# Designing a minibinder against an actinomycete ABM domain

The site on this ABM domain-containing protein from Actinomycetes posed a problem of mixed chemistry. Leucine, valine and proline side chains offered a greasy, largely helical surface, but glutamate, aspartate and arginine lay among them. A binder had to cover the nonpolar parts without stranding those charges away from water.

Target sequence: MPDQGVTFINVIEVAAADVDAFVDQWRERAALMRTAPGFRDVRLHRALLPDTRFQLINVAHWDSAEACEAAGLNPTVVASVDQARRVATANPALYEVVAEFP

The starting minibinder, 65 residues long: MLTYEEEREKIKRLAERMYRQYKEEGVTKEEFLDKFLVYLDNFFNYDAEGIDFSDIEEIVSDLFQ

Structure prediction before any mutation:
């Protein structure tokens, strides 16, 4: 596959007490996103300690920025994100690899 | 790197695509704008200095005539 994929990273501020519920709702949203053209994979990471400010970090890989942007237009995905914003603050962006070690 | 005009056109196209997915639900302009802002905040990186709320509101208003 070409080296031109992008990484979507969302650094999420949410109370530790709300993490389990957020993850459950996230699973429903991820099930839709994984069927979208250009999806590669996704991992949701949980902080090891409860006083860590960013309790969740979502890391997803897409064929392109355009594929990621298009997948988010799904009305059910948008509604899910809108609901999630009631308890969490999102800090999303798209990234490319600029350095790596094997 | 997109110019202001290129970025505005991209956002307009995204709004049009989203509108086609929502139109059968009887959504109001205000409701659609709220949802589109949620979308933009979560799935699109745009330059806040280049594109502002006025630009977004104008794009959305054009869809609802």

All structures and binding effects described here were inferred by computation, and none was observed experimentally.

At the start, the binder's first helix lay along target Glu69, Leu73 and Pro75, while its second helix and the following loop covered a stretch that included target Val78, Val81, Asp82 and Arg85. Each variant carried substitutions in the binder and was compared with the current lead, the best design up to that point.

## 1. Tyr22→Phe

Tyr22, in the binder's first helix, rested against target Pro75. The Tyr22→Phe variant was predicted to bind less tightly than the starting design, which remained the lead. The phenylalanine kept that contact and reached target Val78, while binder Phe43 lost touch with target Met33. The missing hydroxyl had no evident partner in this model, so the local contacts did not explain the result.

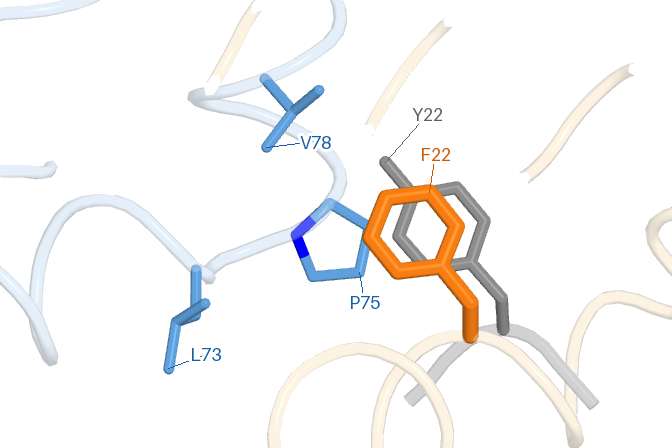
Tyr22→Phe, with the old side chain in gray, the new one in orange, and target Leu73, Pro75 and Val78 in blue. Here and below, any dashes link polar atoms that lie close in one sampled model; the text follows the consensus of the predictions, so the two can differ.

## 2. Val38→Ala

Val38, in the binder's second helix, nestled among target Val78, Val81, Asp82 and Arg85. For predicted binding, Val38→Ala was very harmful. Alanine only grazed Arg85, so removing two methyl groups probably left a hollow in the middle of the interface.

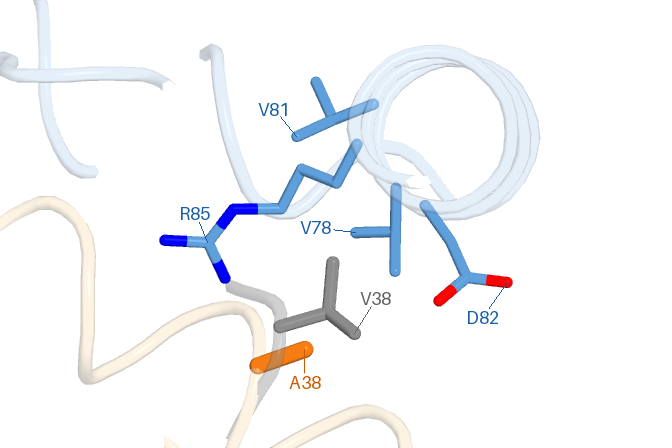
Val38→Ala beside target Val78, Val81, Asp82 and Arg85.

## 3. Val38→Phe

The same valine, seated between the target's Val78/Val81 and Asp82/Arg85 pairs, was next enlarged. With phenylalanine swapped in, the design ended up a much weaker binder in the model. The ring touched all the same neighbors, but binder Phe43 again lost target Met33. Together with the alanine result, this suggested a niche of fixed size, where extra bulk disturbed the surrounding fit.

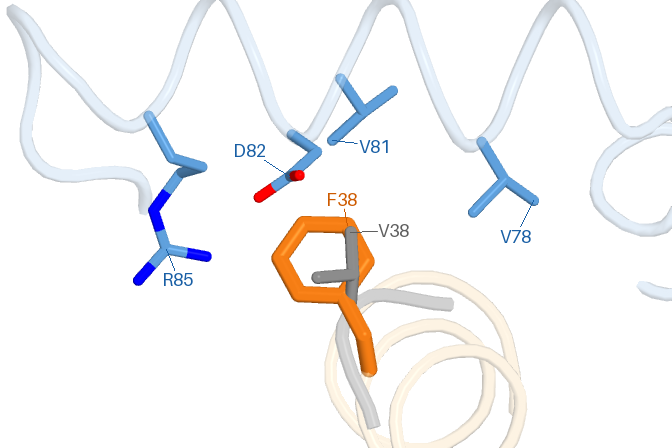
Val38→Phe among target Val78, Val81, Asp82 and Arg85.

## 4. Phe44→Ile

Phe44, in the loop after the binder's second helix, leaned on target Glu69. The Phe44→Ile variant's computed binding was stronger than that of the current lead, and it became the new lead. Isoleucine still touched Glu69, and binder Gln21 shifted from target Pro75 to Leu73. The smaller side chain may have let the loop settle more comfortably, though the contacts offered no clear explanation.

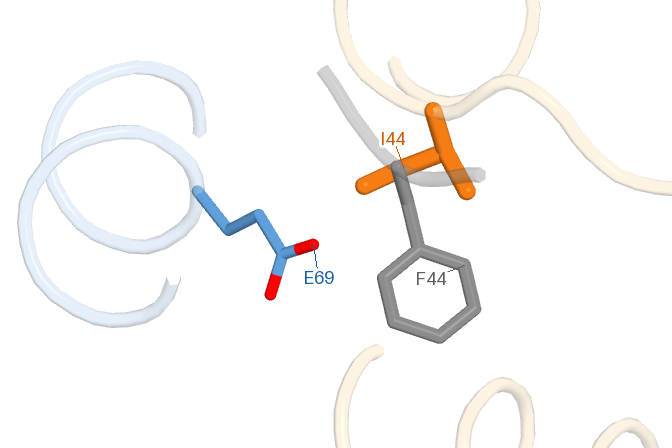
Phe44→Ile next to target Glu69.

## 5. Val38→Glu/Tyr39→Ser

Binder Val38 occupied its niche, while neighboring Tyr39 covered target Gly72 and Leu73 and hydrogen-bonded to the backbone of Glu69. With Val38→Glu/Tyr39→Ser, predicted binding went down. The glutamate formed a salt bridge with target Arg85 but also sat near the like charge of Asp82. The serine hydrogen-bonded to the Gly72 backbone and left Leu73 behind. Charge repulsion, the loss of the ring, or both could have been responsible.

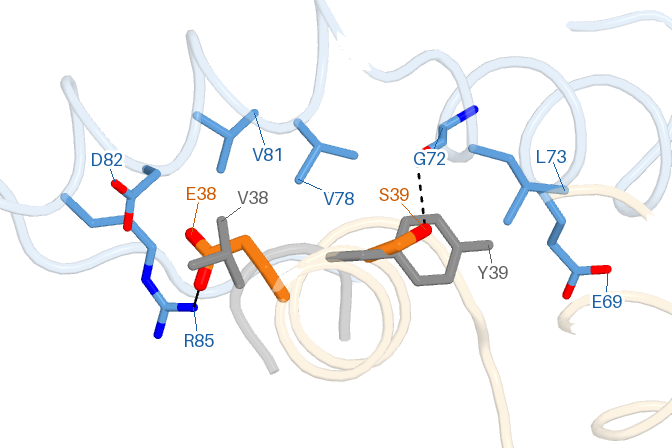
Val38→Glu/Tyr39→Ser with target Glu69, Gly72, Leu73, Asp82 and Arg85.

## 6. Tyr39→Phe/Asn42→Gly

Binder Tyr39 bonded to the backbone of target Glu69, and Asn42, a turn further along, touched target Val81. Once Tyr39→Phe/Asn42→Gly was made, the modelled interaction was undermined. Phenylalanine lay against target Glu69, Gly72 and Leu73 without the hydrogen bond, and glycine hardly reached Val81. Glycine also tends to destabilize helices, so either substitution might have carried the cost.

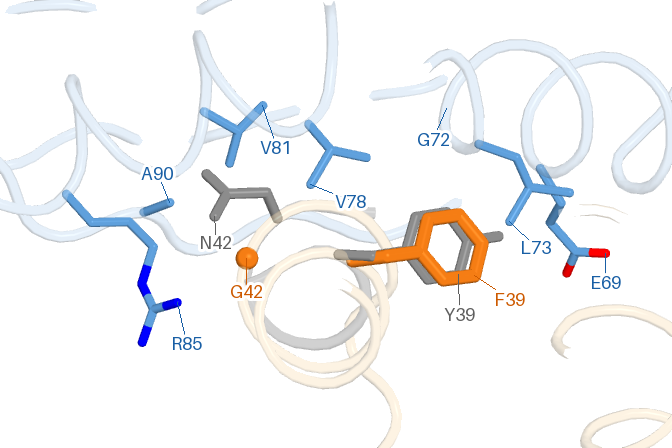
Tyr39→Phe/Asn42→Gly with target Glu69, Gly72, Leu73 and Val81.

## 7. Lys35→Leu/Asp41→Glu

In the binder's second helix, Lys35 lay against target Val78 and paired with Asp82, while Asp41 by now only brushed target Ala90 and Pro92. The Lys35→Leu/Asp41→Glu variant was expected to bind about as well as the current lead, and was not carried forward. Leucine kept the Val78 contact, and glutamate stayed peripheral. The lost salt bridge may have been worth little, as is common for ion pairs exposed to water.

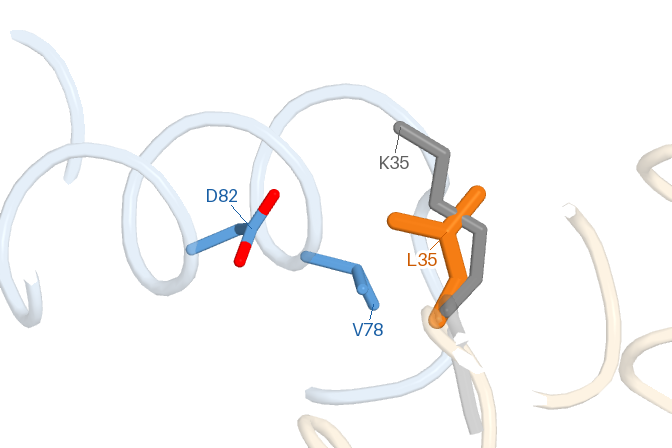
Lys35→Leu beside target Val78 and Asp82.

## 8. Gln21→Tyr/Val38→Gln

Gln21, in the binder's first helix, touched target Leu73, and Val38 still filled its niche. For computed binding, Gln21→Tyr/Val38→Gln was severely detrimental. The tyrosine spread across target Leu73, Asn74 and Pro75. The glutamine hydrogen-bonded to target Asp82 but abandoned Val78, Val81 and Arg85. The earlier results made position 38 the likelier culprit, although this pair could not establish that.

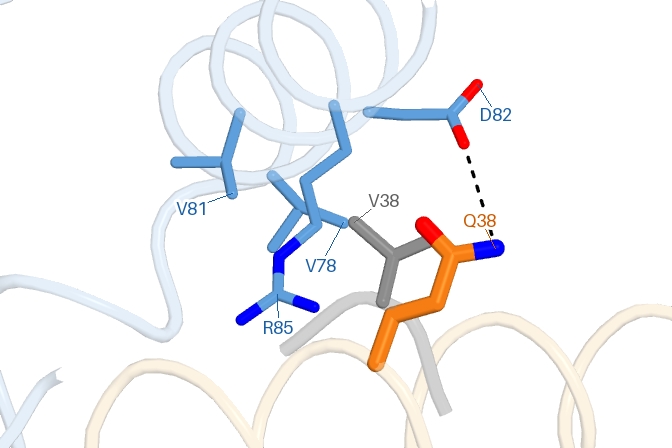
Val38→Gln with target Val78, Val81, Asp82 and Arg85.

## 9. Asn45→Tyr

Binder loop residue Asn45 touched target Ala93 and hydrogen-bonded to the backbone of Pro92. With tyrosine swapped in, the design was predicted to bind much like the current lead, which stayed in place. The ring found no lasting partner, suggesting that the asparagine's contacts with this target strand had contributed little.

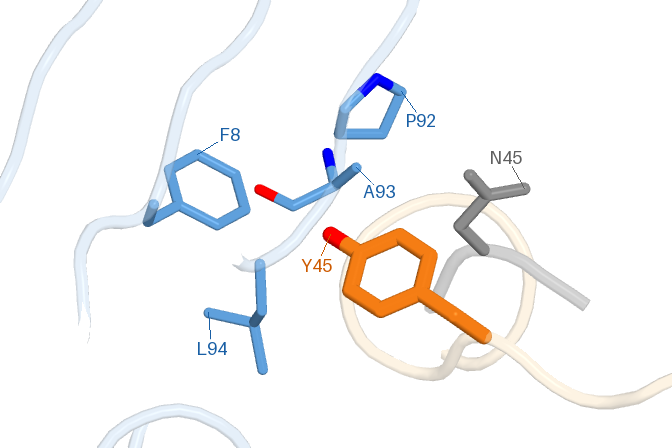
Asn45→Tyr near target Phe8, Pro92, Ala93 and Leu94.

## 10. Lys10→Tyr/Asp34→Tyr

Lys10, in the binder's first helix, formed a salt bridge with target Glu69, while Asp34, in the second, had no persistent contact. For Lys10→Tyr/Asp34→Tyr, modelled binding was stronger than that of the current lead, and both substitutions were carried forward.

Tyr10 lay against target Glu69 and hydrogen-bonded to it. Tyr34 rested on target Asp82 and hydrogen-bonded to both Asp82 and Arg85. Elsewhere, binder Tyr22 gained a hydrogen bond to the target's Leu73 backbone, Phe43 reached target Phe8, and Lys35 lost its salt bridge. Tyrosine plausibly suited these charged sites because it can cover part of a side chain while satisfying its polar tip, but the credit could not be divided here.

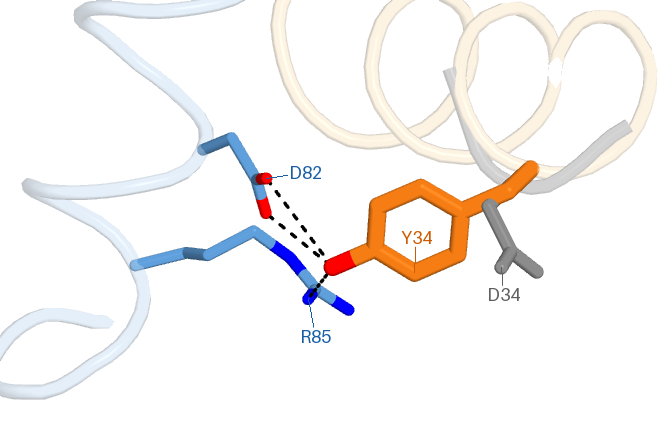
Asp34→Tyr beside target Asp82 and Arg85.

## 11. Arg20→Glu

Arg20, in the binder's first helix, had no regular partner on the target. With Arg20→Glu, predicted binding stayed put, and the lead was unchanged. Glutamate made no stable contact either, so the charge reversal was probably too remote to matter.

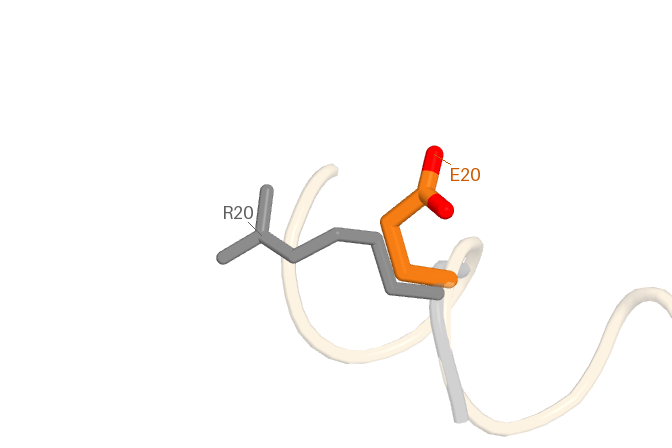
Arg20→Glu, with no target residue close enough to be drawn.

## 12. Tyr10→Val

Binder Tyr10 engaged target Glu69 through both ring and hydroxyl. Once Tyr10→Val was made, the computed interaction was weakened. Valine fell short of the target, and binder Leu14 also lost Glu69. This single substitution supported a real contribution from Tyr10, probably through its reach and its hydrogen bond.

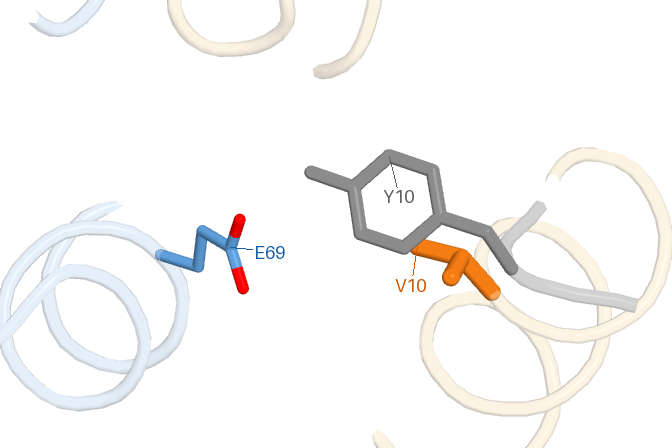
Tyr10→Val near target Glu69.

## 13. Tyr22→Ser/Glu25→Leu

Binder Tyr22 and Glu25 both touched target Pro75, and the tyrosine also bonded to the Leu73 backbone. The Tyr22→Ser/Glu25→Leu variant was predicted to bind far less tightly than the current lead. Neither new side chain kept hold of the target. Uncovering the proline and losing the hydrogen bond were plausible causes, though each substitution's share was unknown.

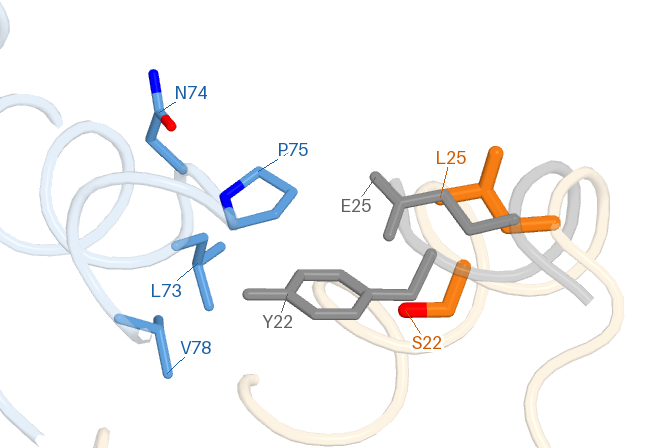
Tyr22→Ser/Glu25→Leu with target Leu73, Asn74, Pro75 and Val78.

## 14. Tyr22→Trp/Phe43→Ser

Binder Tyr22 bridged target Leu73 and Pro75, while Phe43, at the end of the second helix, sat in a pocket lined by target Phe8, Met33, Gly72, Val77 and Val81. For modelled binding, Tyr22→Trp/Phe43→Ser was highly damaging. Tryptophan preserved the backbone hydrogen bond and proline contact and added target Val78, whereas serine merely skimmed Phe8, Pro92 and Ala93. The emptied hydrophobic pocket was the more obvious cause, but tryptophan was never tested alone.

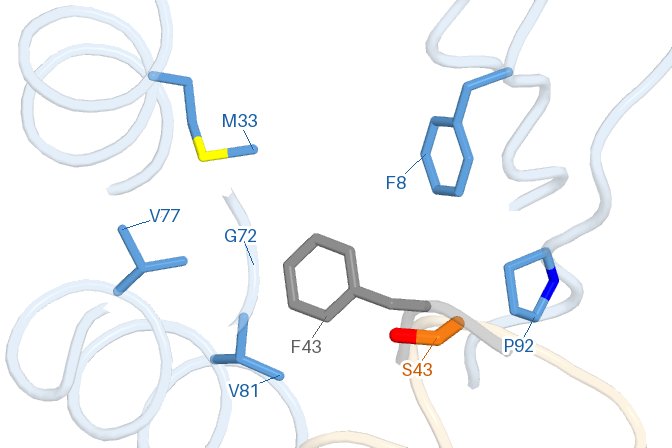
Phe43→Ser with target Phe8, Met33, Gly72, Val77, Val81 and Pro92.

## 15. Tyr22→Phe

This substitution returned in a background where binder Tyr22, besides touching target Pro75, bonded to the Leu73 backbone. With phenylalanine swapped in, the design ended up a weaker predicted binder. The ring met target Pro75 and Val78 but could not form the hydrogen bond. The hydroxyl thus appeared useful in both backgrounds, although this particular bond could account for only the later result.

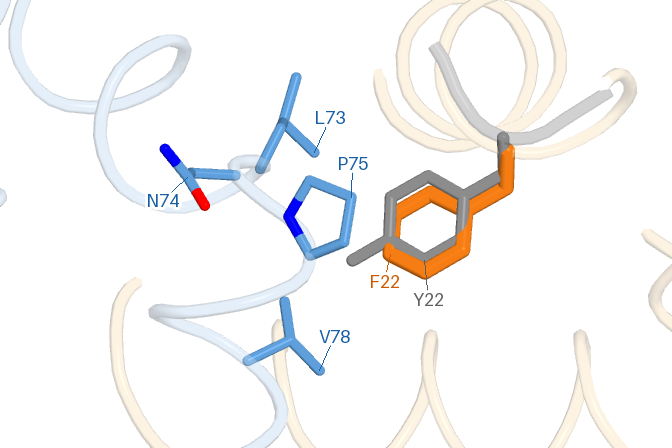
Tyr22→Phe with target Leu73, Asn74, Pro75 and Val78.

## 16. Tyr10→Arg/Tyr22→Phe

These binder tyrosines hydrogen-bonded to target Glu69 and the Leu73 backbone, respectively. The computed binding of Tyr10→Arg/Tyr22→Phe was far weaker than that of the current lead. Arginine formed a salt bridge with Glu69 without reproducing the ring's packing, and phenylalanine again lacked the backbone bond. The drop exceeded that for Tyr22→Phe alone, suggesting that an ion pair was a poor replacement for Tyr10.

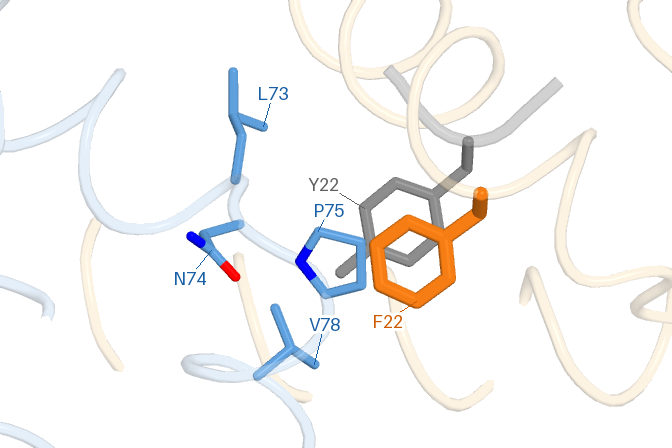
Tyr22→Phe in the double variant, with target Leu73, Asn74, Pro75 and Val78.

## 17. Lys35→Leu

Binder Lys35, now without its salt bridge, only glanced off target Val78. With Lys35→Leu, expected binding held roughly steady, so the lead kept its lysine. Leucine made fuller contact with Val78, but this position apparently had little to contribute either way.

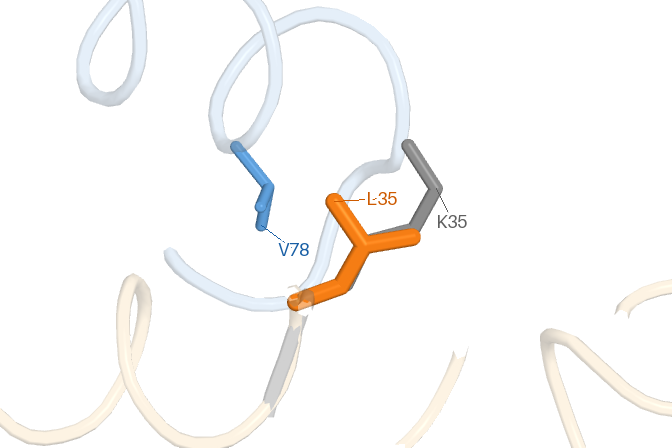
Lys35→Leu beside target Val78.

## 18. Tyr34→Phe/Lys35→Tyr

Binder Tyr34 hydrogen-bonded to target Asp82 and Arg85, while Lys35 made slight contact with Val78. Once Tyr34→Phe/Lys35→Tyr was made, the predicted interaction was diminished. Phenylalanine still rested on Asp82 but lost the hydrogen bonds, and the new tyrosine lay against Val78. Position 35 had tolerated leucine, which pointed toward the missing hydroxyl at 34, though a cost from the bulkier Tyr35 could not be excluded.

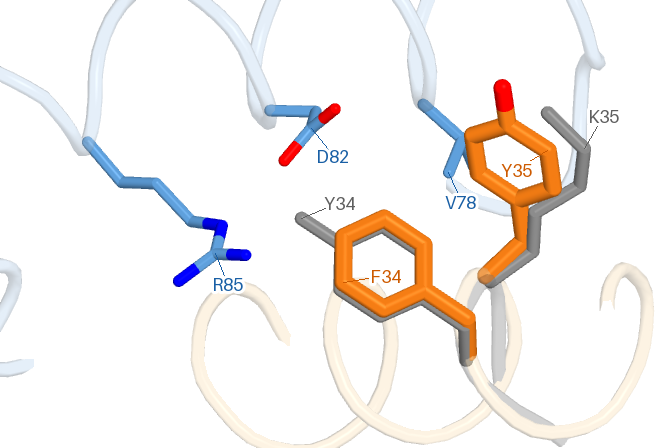
Tyr34→Phe/Lys35→Tyr with target Val78, Asp82 and Arg85.

## 19. Leu14→Tyr/Tyr39→Phe

Leu14, in the binder's first helix, touched target Glu69, whose backbone accepted a hydrogen bond from binder Tyr39. The Leu14→Tyr/Tyr39→Phe variant was expected to bind less tightly than the current lead. Tyr14 hydrogen-bonded to Glu69 and reached target Leu73, but Phe39 lost the backbone bond. Binder Tyr10 also lost its packing against Glu69, and Tyr22 its bond to Leu73. Crowding by the new ring, the missing hydroxyl, or both may have been to blame.

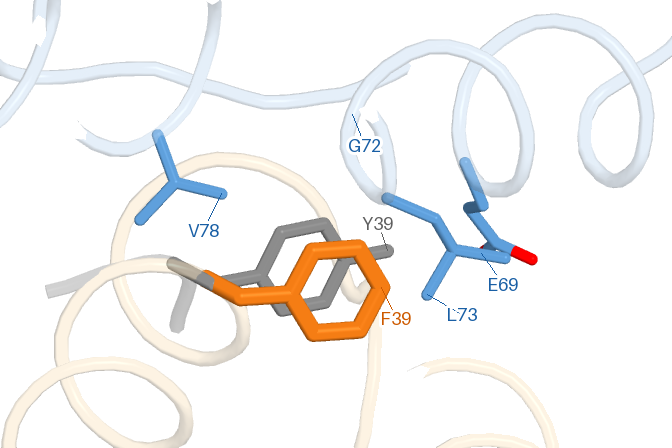
Tyr39→Phe with target Glu69, Gly72, Leu73 and Val78.

## What this target wanted from a binder

The best design was variant 10, carrying Lys10→Tyr/Asp34→Tyr/Phe44→Ile. Its interface was confidently modelled, and it was predicted to bind far better than the starting design.

Final sequence: MLTYEEEREYIKRLAERMYRQYKEEGVTKEEFLYKFLVYLDNFINYDAEGIDFSDIEEIVSDLFQ

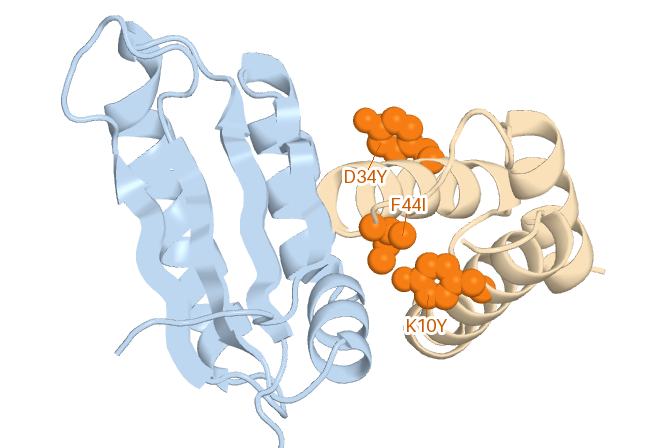
The final complex, with the target in pale blue, the binder in pale orange, and the side chains that differ from the start as orange spheres.

The predictions favored a closely fitted nonpolar center on the binder's second helix. Position 38 called for a compact, branched side chain against target Val78 and Val81, with valine well ahead of alanine or phenylalanine. Binder Phe43 filled the pocket by target Phe8, Met33 and Val77, and a large hydrophobic group looked advisable there, although it was only changed in combination. In the adjoining loop, position 44 did better with isoleucine than phenylalanine.

Around that center, the predictions favored tyrosines that both packed and hydrogen-bonded: binder Tyr10 to target Glu69, Tyr22 to the Leu73 backbone, Tyr34 to Asp82 and Arg85, and Tyr39 to the Glu69 backbone. Single substitutions supported the first two, while the others rested on paired changes. Binder positions 20, 35 and 45 tolerated the single substitutions tried.

The modelled results argued against resizing binder Val38 or making it polar, emptying the Phe43 pocket, stripping the hydroxyls from those tyrosines, and counting on a salt bridge to replace a well-seated ring.